# Designing a minibinder against a Methylobacterium histidine kinase

Target, a Methylobacterium histidine kinase (possibly a single domain): MSNVVPLLRPRPAPDAAARATASVVSDLVTIAEQLHDIGARAAFLGRPRGETERTVQMVLDAVTSIERALDTITDGGDYTPF

Starting binder: ADLLRLALDAVRAALSSGEITEETVQATLRAVIRRARASGGVSPSEILIVLRIVLTIFVFPYLRDDDDDDERRRRRRRRRRA

This is the structural model for those sequences.
């Protein structure tokens, strides 16, 4: 039942929804690609080795989170354990 | 497979022909992205996995070289060679 506030408009037409989804997916991929570039930049800042390794690893962890979001959006989210 | 081989070839070429620098790593990441987009059939997940592999192989060994890595195994015995 979606008769709440009209401001919570139902979804746009299927074509528009598909394009919006594709745009979000494209942006997430672009961001993840940029994160790899940022990781490379962080590696060459001249900071202490341990801090640099941790920073790059955390950037890669952020990429992992984006990969999971991509899976969810692209129909990997049919899983419903909870 | 095709994308991963391209990436590994690019890494090897960069290592054998030039210094490992921020620019070299970024150029390699961009080459992978460019090839994946030209191929047209590569999924976002495959692209991101390959980029992660490139960054990991390319950067982490060089972070360790910054320390005493390029001397830590064999070069401590280099007196054998003189």
């Amino acid at each position: 039942m979606s008769n709440v506030v009209p401001l919570l408009r139902p979804r746009p037409a299927p074509d528009a929804a598909a394009r919006a989804t594709a745009s979000v997916v494209s942006d997430l991929v672009t961001i993840a690609e940029q994160l790899h570039d940022i990781g490379a930049r962080a590696a060459f800042l001249g900071r202490p080795r341990g801090e640099t390794e941790r920073t790059v690893q955390m950037v890669l962890d952020a990429v992992t989170s984006i990969e999971r979001a991509l899976d969810t959006i692209t129909d990997g989210g049919d899983y419903t354990p909870f | 497979a095709d994308l991963l081989r391209l990436a590994l070839d690019a890494v090897r070429a960069a290592l054998s022909s030039g210094e490992i620098t921020e620019e070299t790593v970024q150029a390699t990441l961009r080459a992978v992205i460019r090839r994946a987009r030209a191929s047209g059939g590569v999924s976002p997940s495959e692209i991101l996995i390959v980029l992660r592999i490139v960054l990991t192989i390319f950067v982490f060994p060089y972070l360790r070289d910054d320390d005493d890595d390029d001397e830590r195994r064999r070069r401590r015995r280099r007196r054998r060679r003189a």

All structures and binding outcomes here are in silico predictions, not measurements.

## The arginines and the edge near target F44

The computed result for R37M+R52N was weaker binding than the starting design, which remained the parent. In that parent, binder R37 on helix 2 formed a salt bridge with target E33. Binder R52 on helix 3 lay against target L60 and hydrogen-bonded to its backbone and to target T64, while its own backbone bonded to target H36. The variant could not be placed reliably. Methionine has no charge and asparagine lacks arginine's reach, so either substitution could have been responsible.

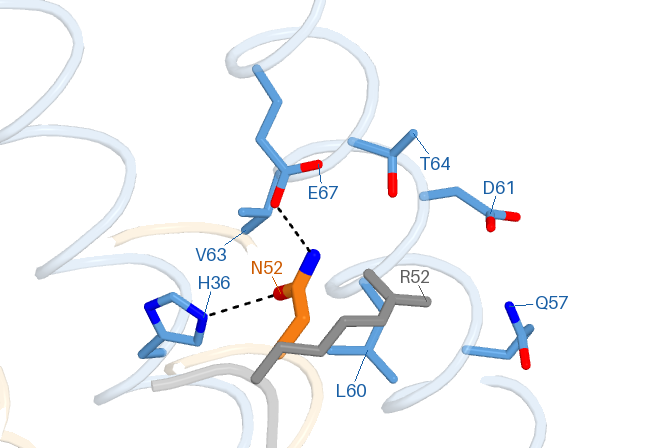
Binder R52N near target H36, L60, T64 and E67, with the old side chain in gray, the new one in orange and target residues in blue. Throughout, dashed lines are the polar contacts of just the one model drawn; a bond that most other predictions lack is treated as absent in the text.

My read of the prediction for E22D+P44G was a large loss in affinity. In the parent, binder E22 on helix 2 rested against target R41 and F44, and binder P44 on helix 3 touched target V29. No dependable complex emerged for the variant. Aspartate keeps the charge but shortens the side chain, and glycine replaces a rigid ring with a flexible backbone, so both may have loosened the fit.

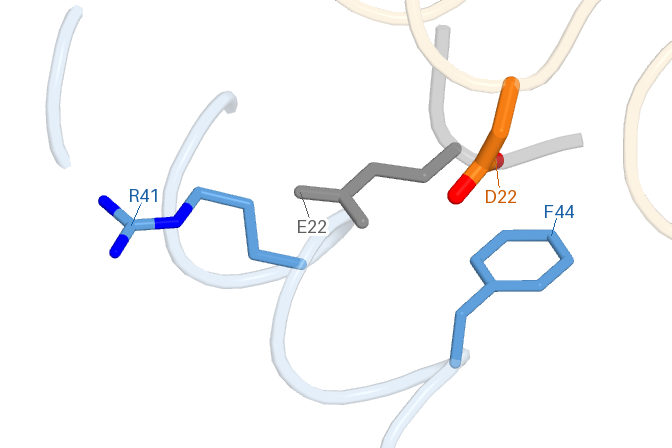
Binder E22D beside target R41 and F44, with the variant laid onto the parent's pose.

The T21W+I49Q mutant looked like a big step backward in the model. Binder T21, in a loop, had only grazed target F44, and binder I49 on helix 3 had only grazed target E67. Such faint contacts do not explain the result, and the variant's placement was uncertain. A bulky tryptophan or a polar glutamine may have disturbed the binder's own structure.

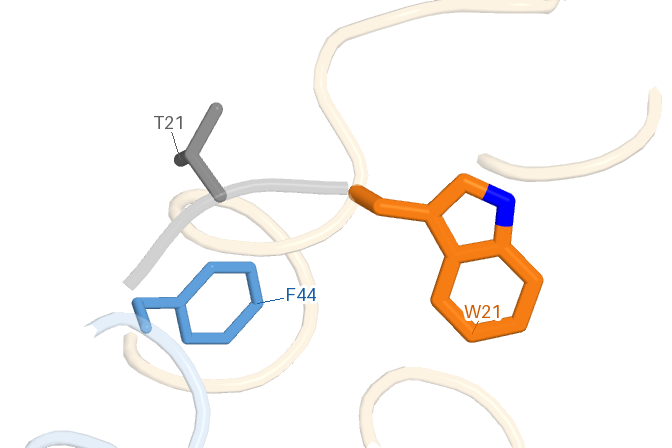
Binder T21W near target F44, with the variant laid onto the parent's pose.

Applied to the parent, I20V+Y62H was predicted to favor binding strongly, and both substitutions were carried forward. Binder loop position 20 brushed target F44 before and after. On helix 3, binder Y62 had made no lasting target contact, whereas H62 hydrogen-bonded to target R49. Binder R30 also gained a salt bridge with target D37. Histidine is smaller than tyrosine and has a ring nitrogen that can accept a hydrogen bond from arginine. That made it the more obvious contributor, although the valine was never tested separately.

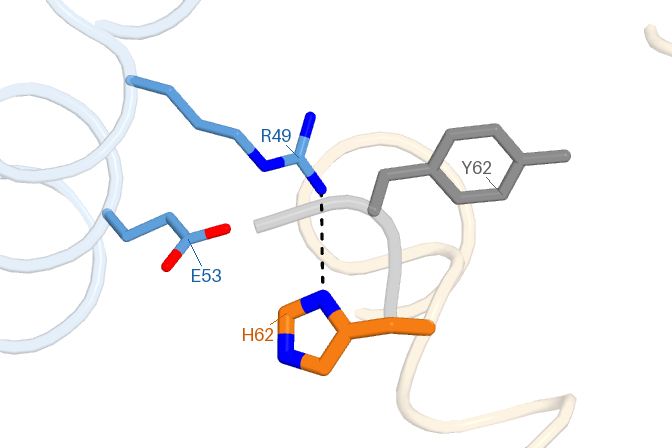
Binder Y62H near target R49 and E53, with the old binder laid onto the new pose.

Once E22M+L29F was introduced, the design became a weaker predicted binder, and the parent was kept. Binder M22 lay against target R41 and F44, as the glutamate had. Further along helix 2, binder L29 had touched only target H36, while F29 also reached target D37 and A40. However, the salt bridge from binder R30 to target D37 disappeared. The larger ring may have crowded that pair, and methionine removed a negative charge beside target R41. Touching more of the target did not bring a better outcome.

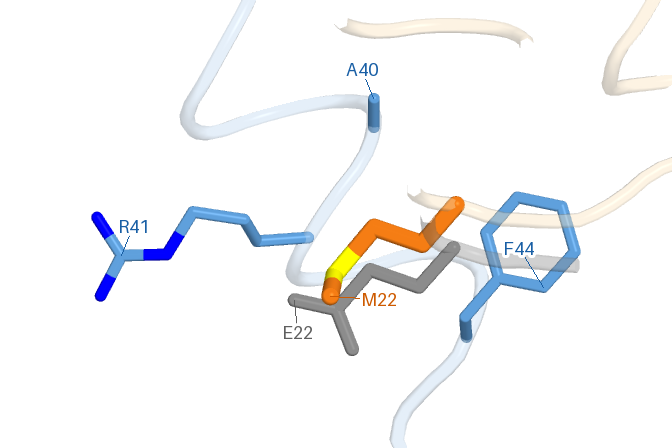
Binder E22M beside target A40, R41 and F44.

## Helix 3 and its neighbors around target H36

For L51A+L55G, the computed binding was far weaker. Both leucines sat in the middle of the parent's helix 3. Binder L51 covered target E33 and H36, and binder L55 spanned target H36, G39, A40, V56 and L60. Small target residues such as glycine and alanine leave room for a larger nonpolar partner. The variant had no convincing docked position, plausibly because it stripped away that partner, and glycine also tends to destabilize helices.

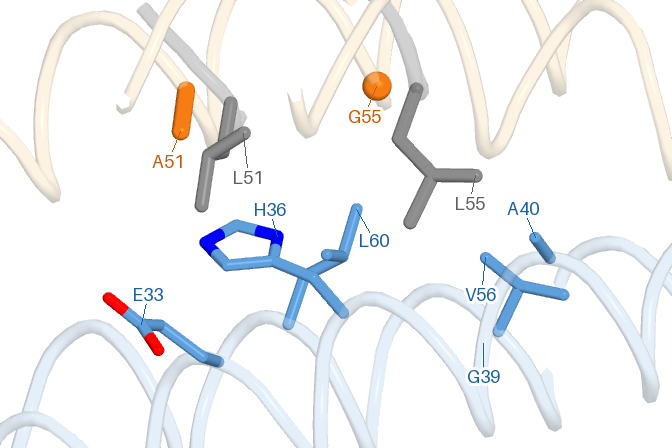
Binder L51A and L55G facing target E33, H36, G39, A40, V56 and L60.

I read the prediction for R52K+F60R as a steep drop in affinity. In this parent, binder R52 leaned on target L60, formed a salt bridge with target E67 and bonded through its backbone to target H36. Binder F60, also on helix 3, lay against target E53 and V56. The model could not settle on a complex for the variant. Lysine keeps the charge but lacks arginine's flat, multiply bonding tip, while arginine at position 60 put a charge where a ring had covered a valine. Either could account for the loss.

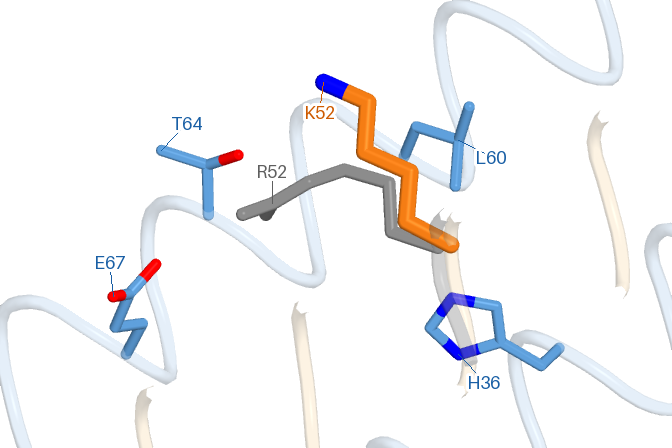
Binder R52K near target H36, L60, T64 and E67.

Conservative as it seemed, I49L+L51I looked like a major setback in the prediction. Binder I49 had scarcely met target E67, while binder L51 had rested on target E33 and H36. The variant's binding geometry was unresolved. Leucine and isoleucine have the same atoms, but isoleucine branches next to the backbone. Shape may therefore have mattered as much as hydrophobicity at one or both positions.

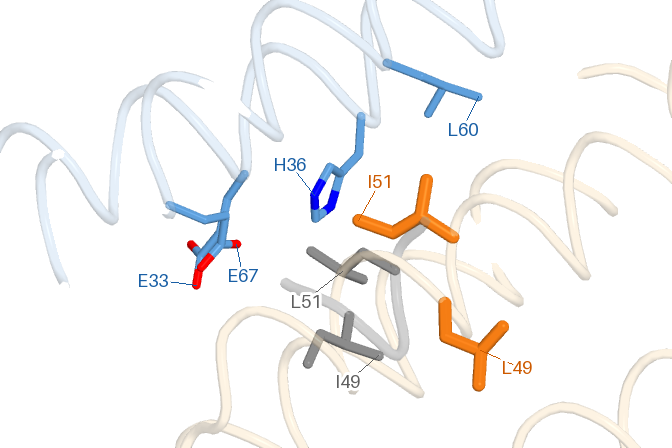
Binder I49L and L51I near target E33, H36, L60 and E67.

Added to the parent, R37N+L48H was predicted to disfavor binding heavily. Binder R37 had paired with target E33, and binder L48 on helix 3 had nestled against target A32 and E67. No trustworthy arrangement was found for the variant. Asparagine cannot form the salt bridge, and histidine's polar ring may be a poor replacement for leucine beside an alanine.

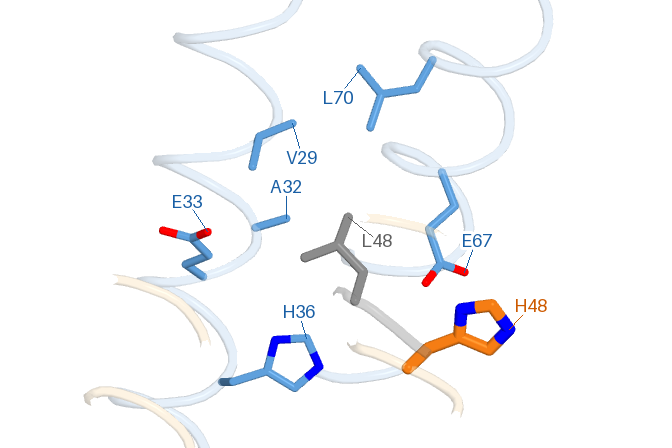
Binder L48H near target V29, A32, E33, H36, E67 and L70, with the variant laid onto the parent's pose.

With L29V+L55F in place, the design became a much weaker binder in the model. Binder L29 had touched target H36, and binder L55 had covered the patch around target G39 and A40. The variant could not be docked with confidence. Valine may have fallen short of the histidine, and phenylalanine may have been too broad for the patch. Since both glycine and phenylalanine at position 55 appeared in losing variants, that site may need a closely matched size.

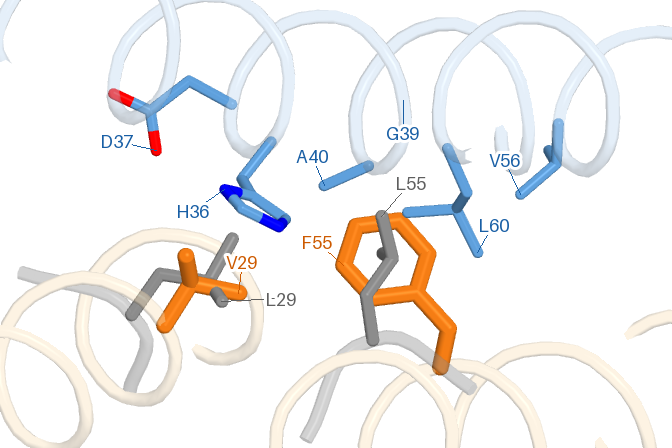
Binder L29V and L55F facing target H36, D37, G39, A40, V56 and L60.

Computed binding for E22Y+I33Y was far weaker than for the parent. On helix 2, binder E22 had lain against target R41 and F44, and binder I33 against target E33. The variant's position on the target was uncertain. Two large aromatic rings on the contact face could have held the helix away, though the prediction did not show a specific clash.

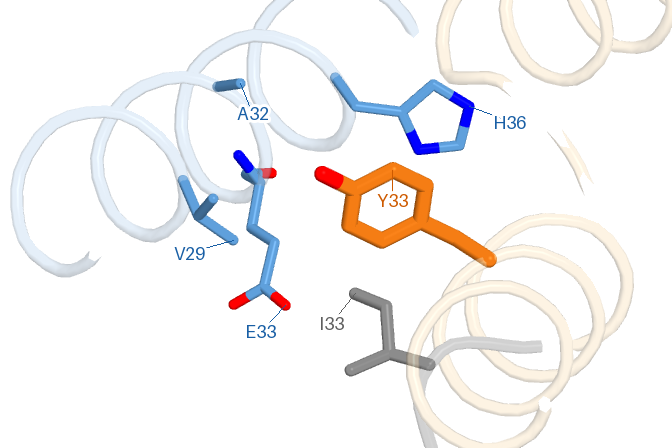
Binder I33Y near target V29, A32, E33 and H36.

My reading of R52L+V59L was a large predicted loss in affinity. Binder R52 had contacted target H36, L60 and E67, while binder V59 on helix 3 had fitted against target A43 and V56. Again, no reliable complex was obtained. Leucine at position 52 could offer nonpolar contact but no salt bridge, and at position 59 it added bulk. Together with the asparagine and lysine variants, this suggested that arginine's combination of reach, charge and hydrogen bonding was hard to replace.

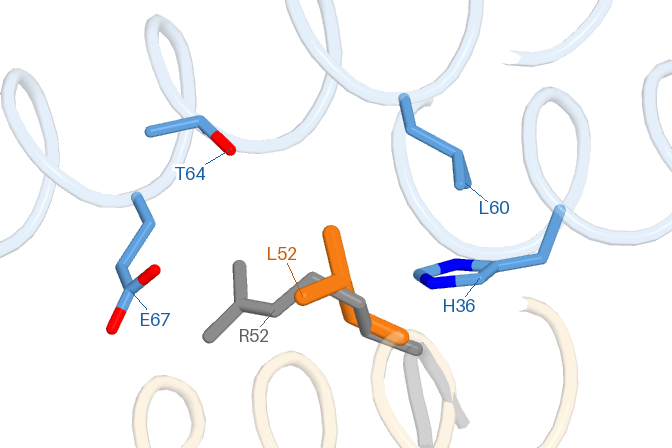
Binder R52L near target H36, L60, T64 and E67.

## The periphery and the faces of helices 2 and 3

The D2S+P61A mutant looked like an improvement in the model, and it became the parent. Binder position 2, in a loop, had no persistent target contact either way. Binder P61 on helix 3 had skimmed target R49, and A61 made no stable contact. Nearby, binder H62 gained packing against target F44, while binder L55 lost touch with target L60 and binder F60 with target E53. These shifts did not clearly explain the gain. Proline strains a helix, so alanine may have let this stretch settle better, but the serine could also have contributed.

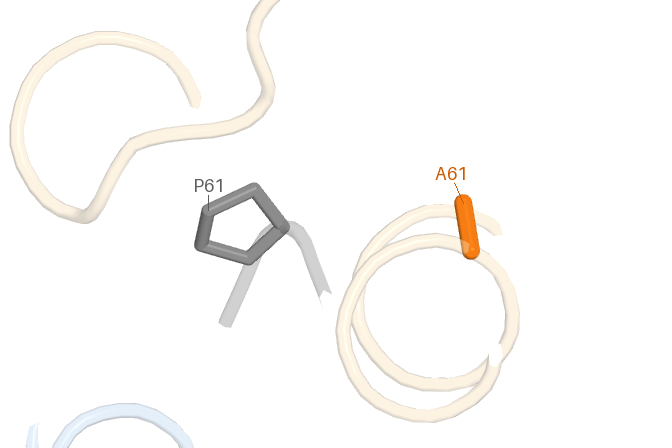
Binder P61A, with the old binder laid onto the new pose and no target residue close enough to be drawn.

Applied to this parent, E22L+L48P was predicted to disfavor binding and was dropped. Binder L22 kept the contacts with target R41 and F44 and added target A40. Binder P48 still met target A32 and E67 and gained a backbone hydrogen bond to target H36, while binder P44 picked up target V25. Helix 2 fared worse: binder V25 lost target A40, and binder Q26 and R30 lost their packing and salt bridge, respectively, with target D37. Proline may have reshaped helix 3, or leucine may have shifted helix 2. As with E22M+L29F, new contacts came with the loss of the same salt bridge.

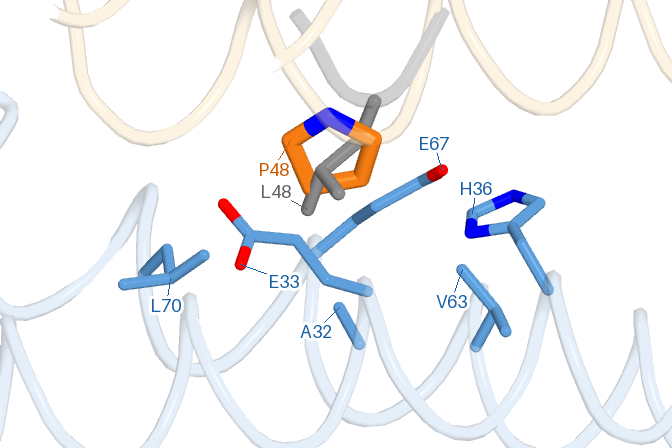
Binder L48P near target A32, E33, H36, V63, E67 and L70.

Once R37L+L55M was introduced, the design was expected to bind far more weakly. In the parent, binder R37 paired with target E33, and binder L55 sat on target H36, G39 and A40. The variant had no well-defined bound position. Leucine removed the charge, as every substitution at position 37 had done, and methionine is more flexible than the leucine it replaced. Even a nonpolar residue of similar size may not have reproduced the fit at position 55, although losing the arginine could have been enough.

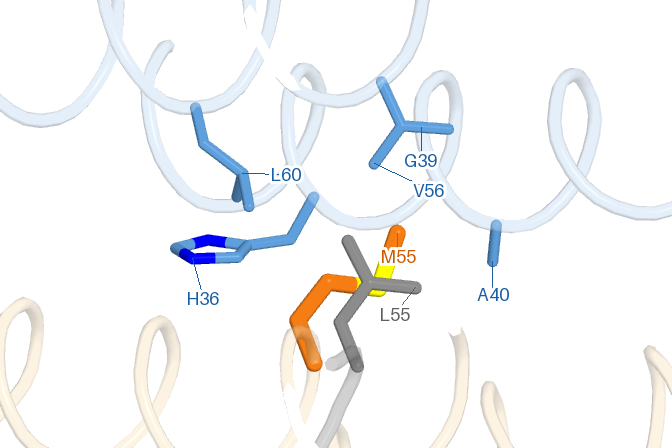
Binder L55M facing target H36, G39, A40, V56 and L60.

The computed result for S17A+Q26L was tighter binding, and both substitutions joined the parent. Binder position 17 on helix 1 stayed clear of the target. On helix 2, binder Q26 had hydrogen-bonded to target D37 and lain against it. Binder L26 gave up the bond but packed against both target D37 and R41. Binder L55 regained target L60, while binder V25 lost target A40. Charged side chains have nonpolar stems, and covering them may have been worth more than an exposed hydrogen bond. Alanine could also have helped by stabilizing helix 1.

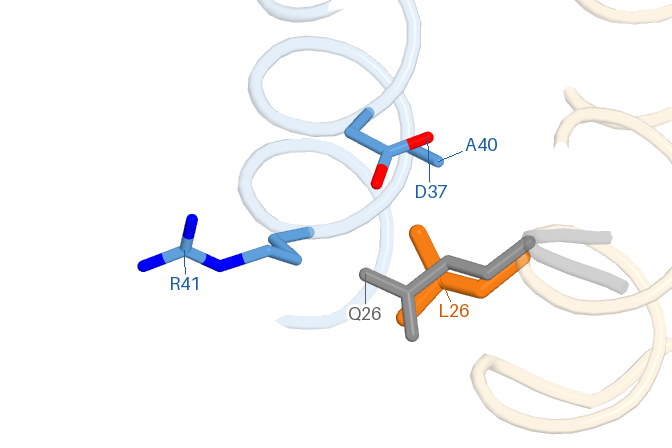
Binder Q26L beside target D37, A40 and R41.

I read the prediction for I33T+L51Y as a large loss in affinity, so the parent was retained. Binder I33 had packed against target E33, which the smaller T33 hardly reached. Binder Y51 still touched target E33 and H36, but binder R52 lost its hydrogen bond to the backbone of target L60, and binder L55 lost its contact with that residue. Tyrosine may have lifted helix 3 while threonine thinned the contact from helix 2. Along with the alanine and isoleucine variants, this pointed to a narrow shape preference at position 51.

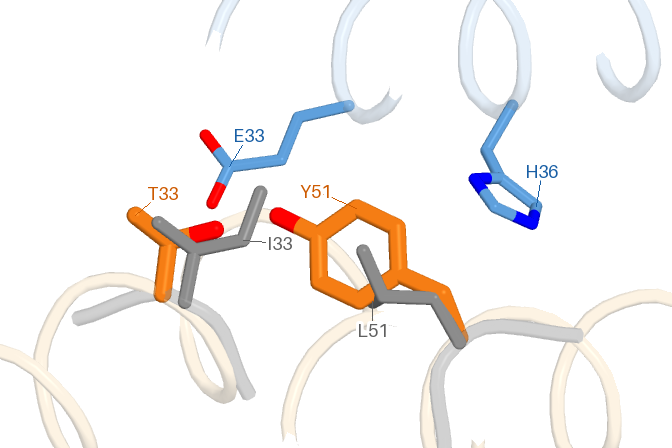
Binder I33T and L51Y beside target E33 and H36.

## The whole interface

The best design carried D2S+S17A+I20V+Q26L+P61A+Y62H. It was predicted to bind far better than the starting design, with a confidently modelled interface.

Its sequence: ASLLRLALDAVRAALSAGEVTEETVLATLRAVIRRARASGGVSPSEILIVLRIVLTIFVFAHLRDDDDDDERRRRRRRRRRA

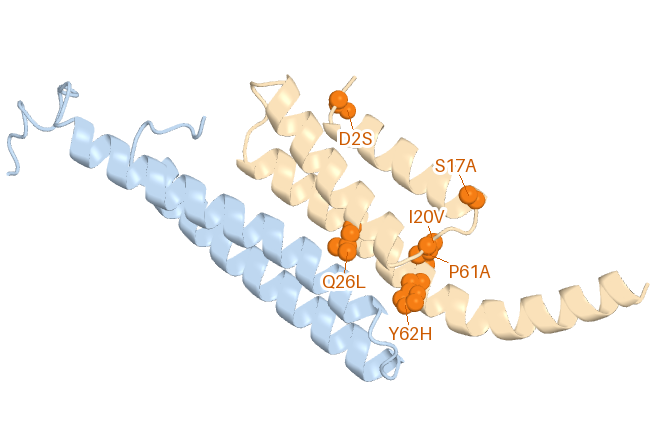
The final complex, with the target in pale blue, the binder in pale orange and side chains that differ from the start as orange spheres.

The predictions favored a core of closely fitted aliphatic side chains. Binder L29, L51 and L55 surrounded target H36, with L55 extending over target G39, A40 and L60. Binder P44, L48 and V59 continued the contact along helix 3, and binder I33 and L26 covered target E33 and the D37/R41 pair from helix 2.

Around that core, they favored arginines facing the target's acidic residues: binder R30 with target D37, binder R37 with target E33, and binder R52 with target E67. Binder R52 also hydrogen-bonded to target T64 and the backbone of target L60. At the edge, the preferred design kept binder E22 against target R41 and F44. Its compact, polar H62 now packed on target A43 and F44 and bonded to the A43 backbone, while binder L63 and D67 engaged target R49 through packing and a salt bridge.

The predictions argued against replacing binder R37 or R52, resizing or reshaping the core leucines, adding aromatic bulk to the central contact face, and gaining contacts at the expense of the salt bridge to target D37. The predicted gains came from variants that left the core alone and changed its margins. Because every variant paired two substitutions, these preferences for individual positions remain inferences.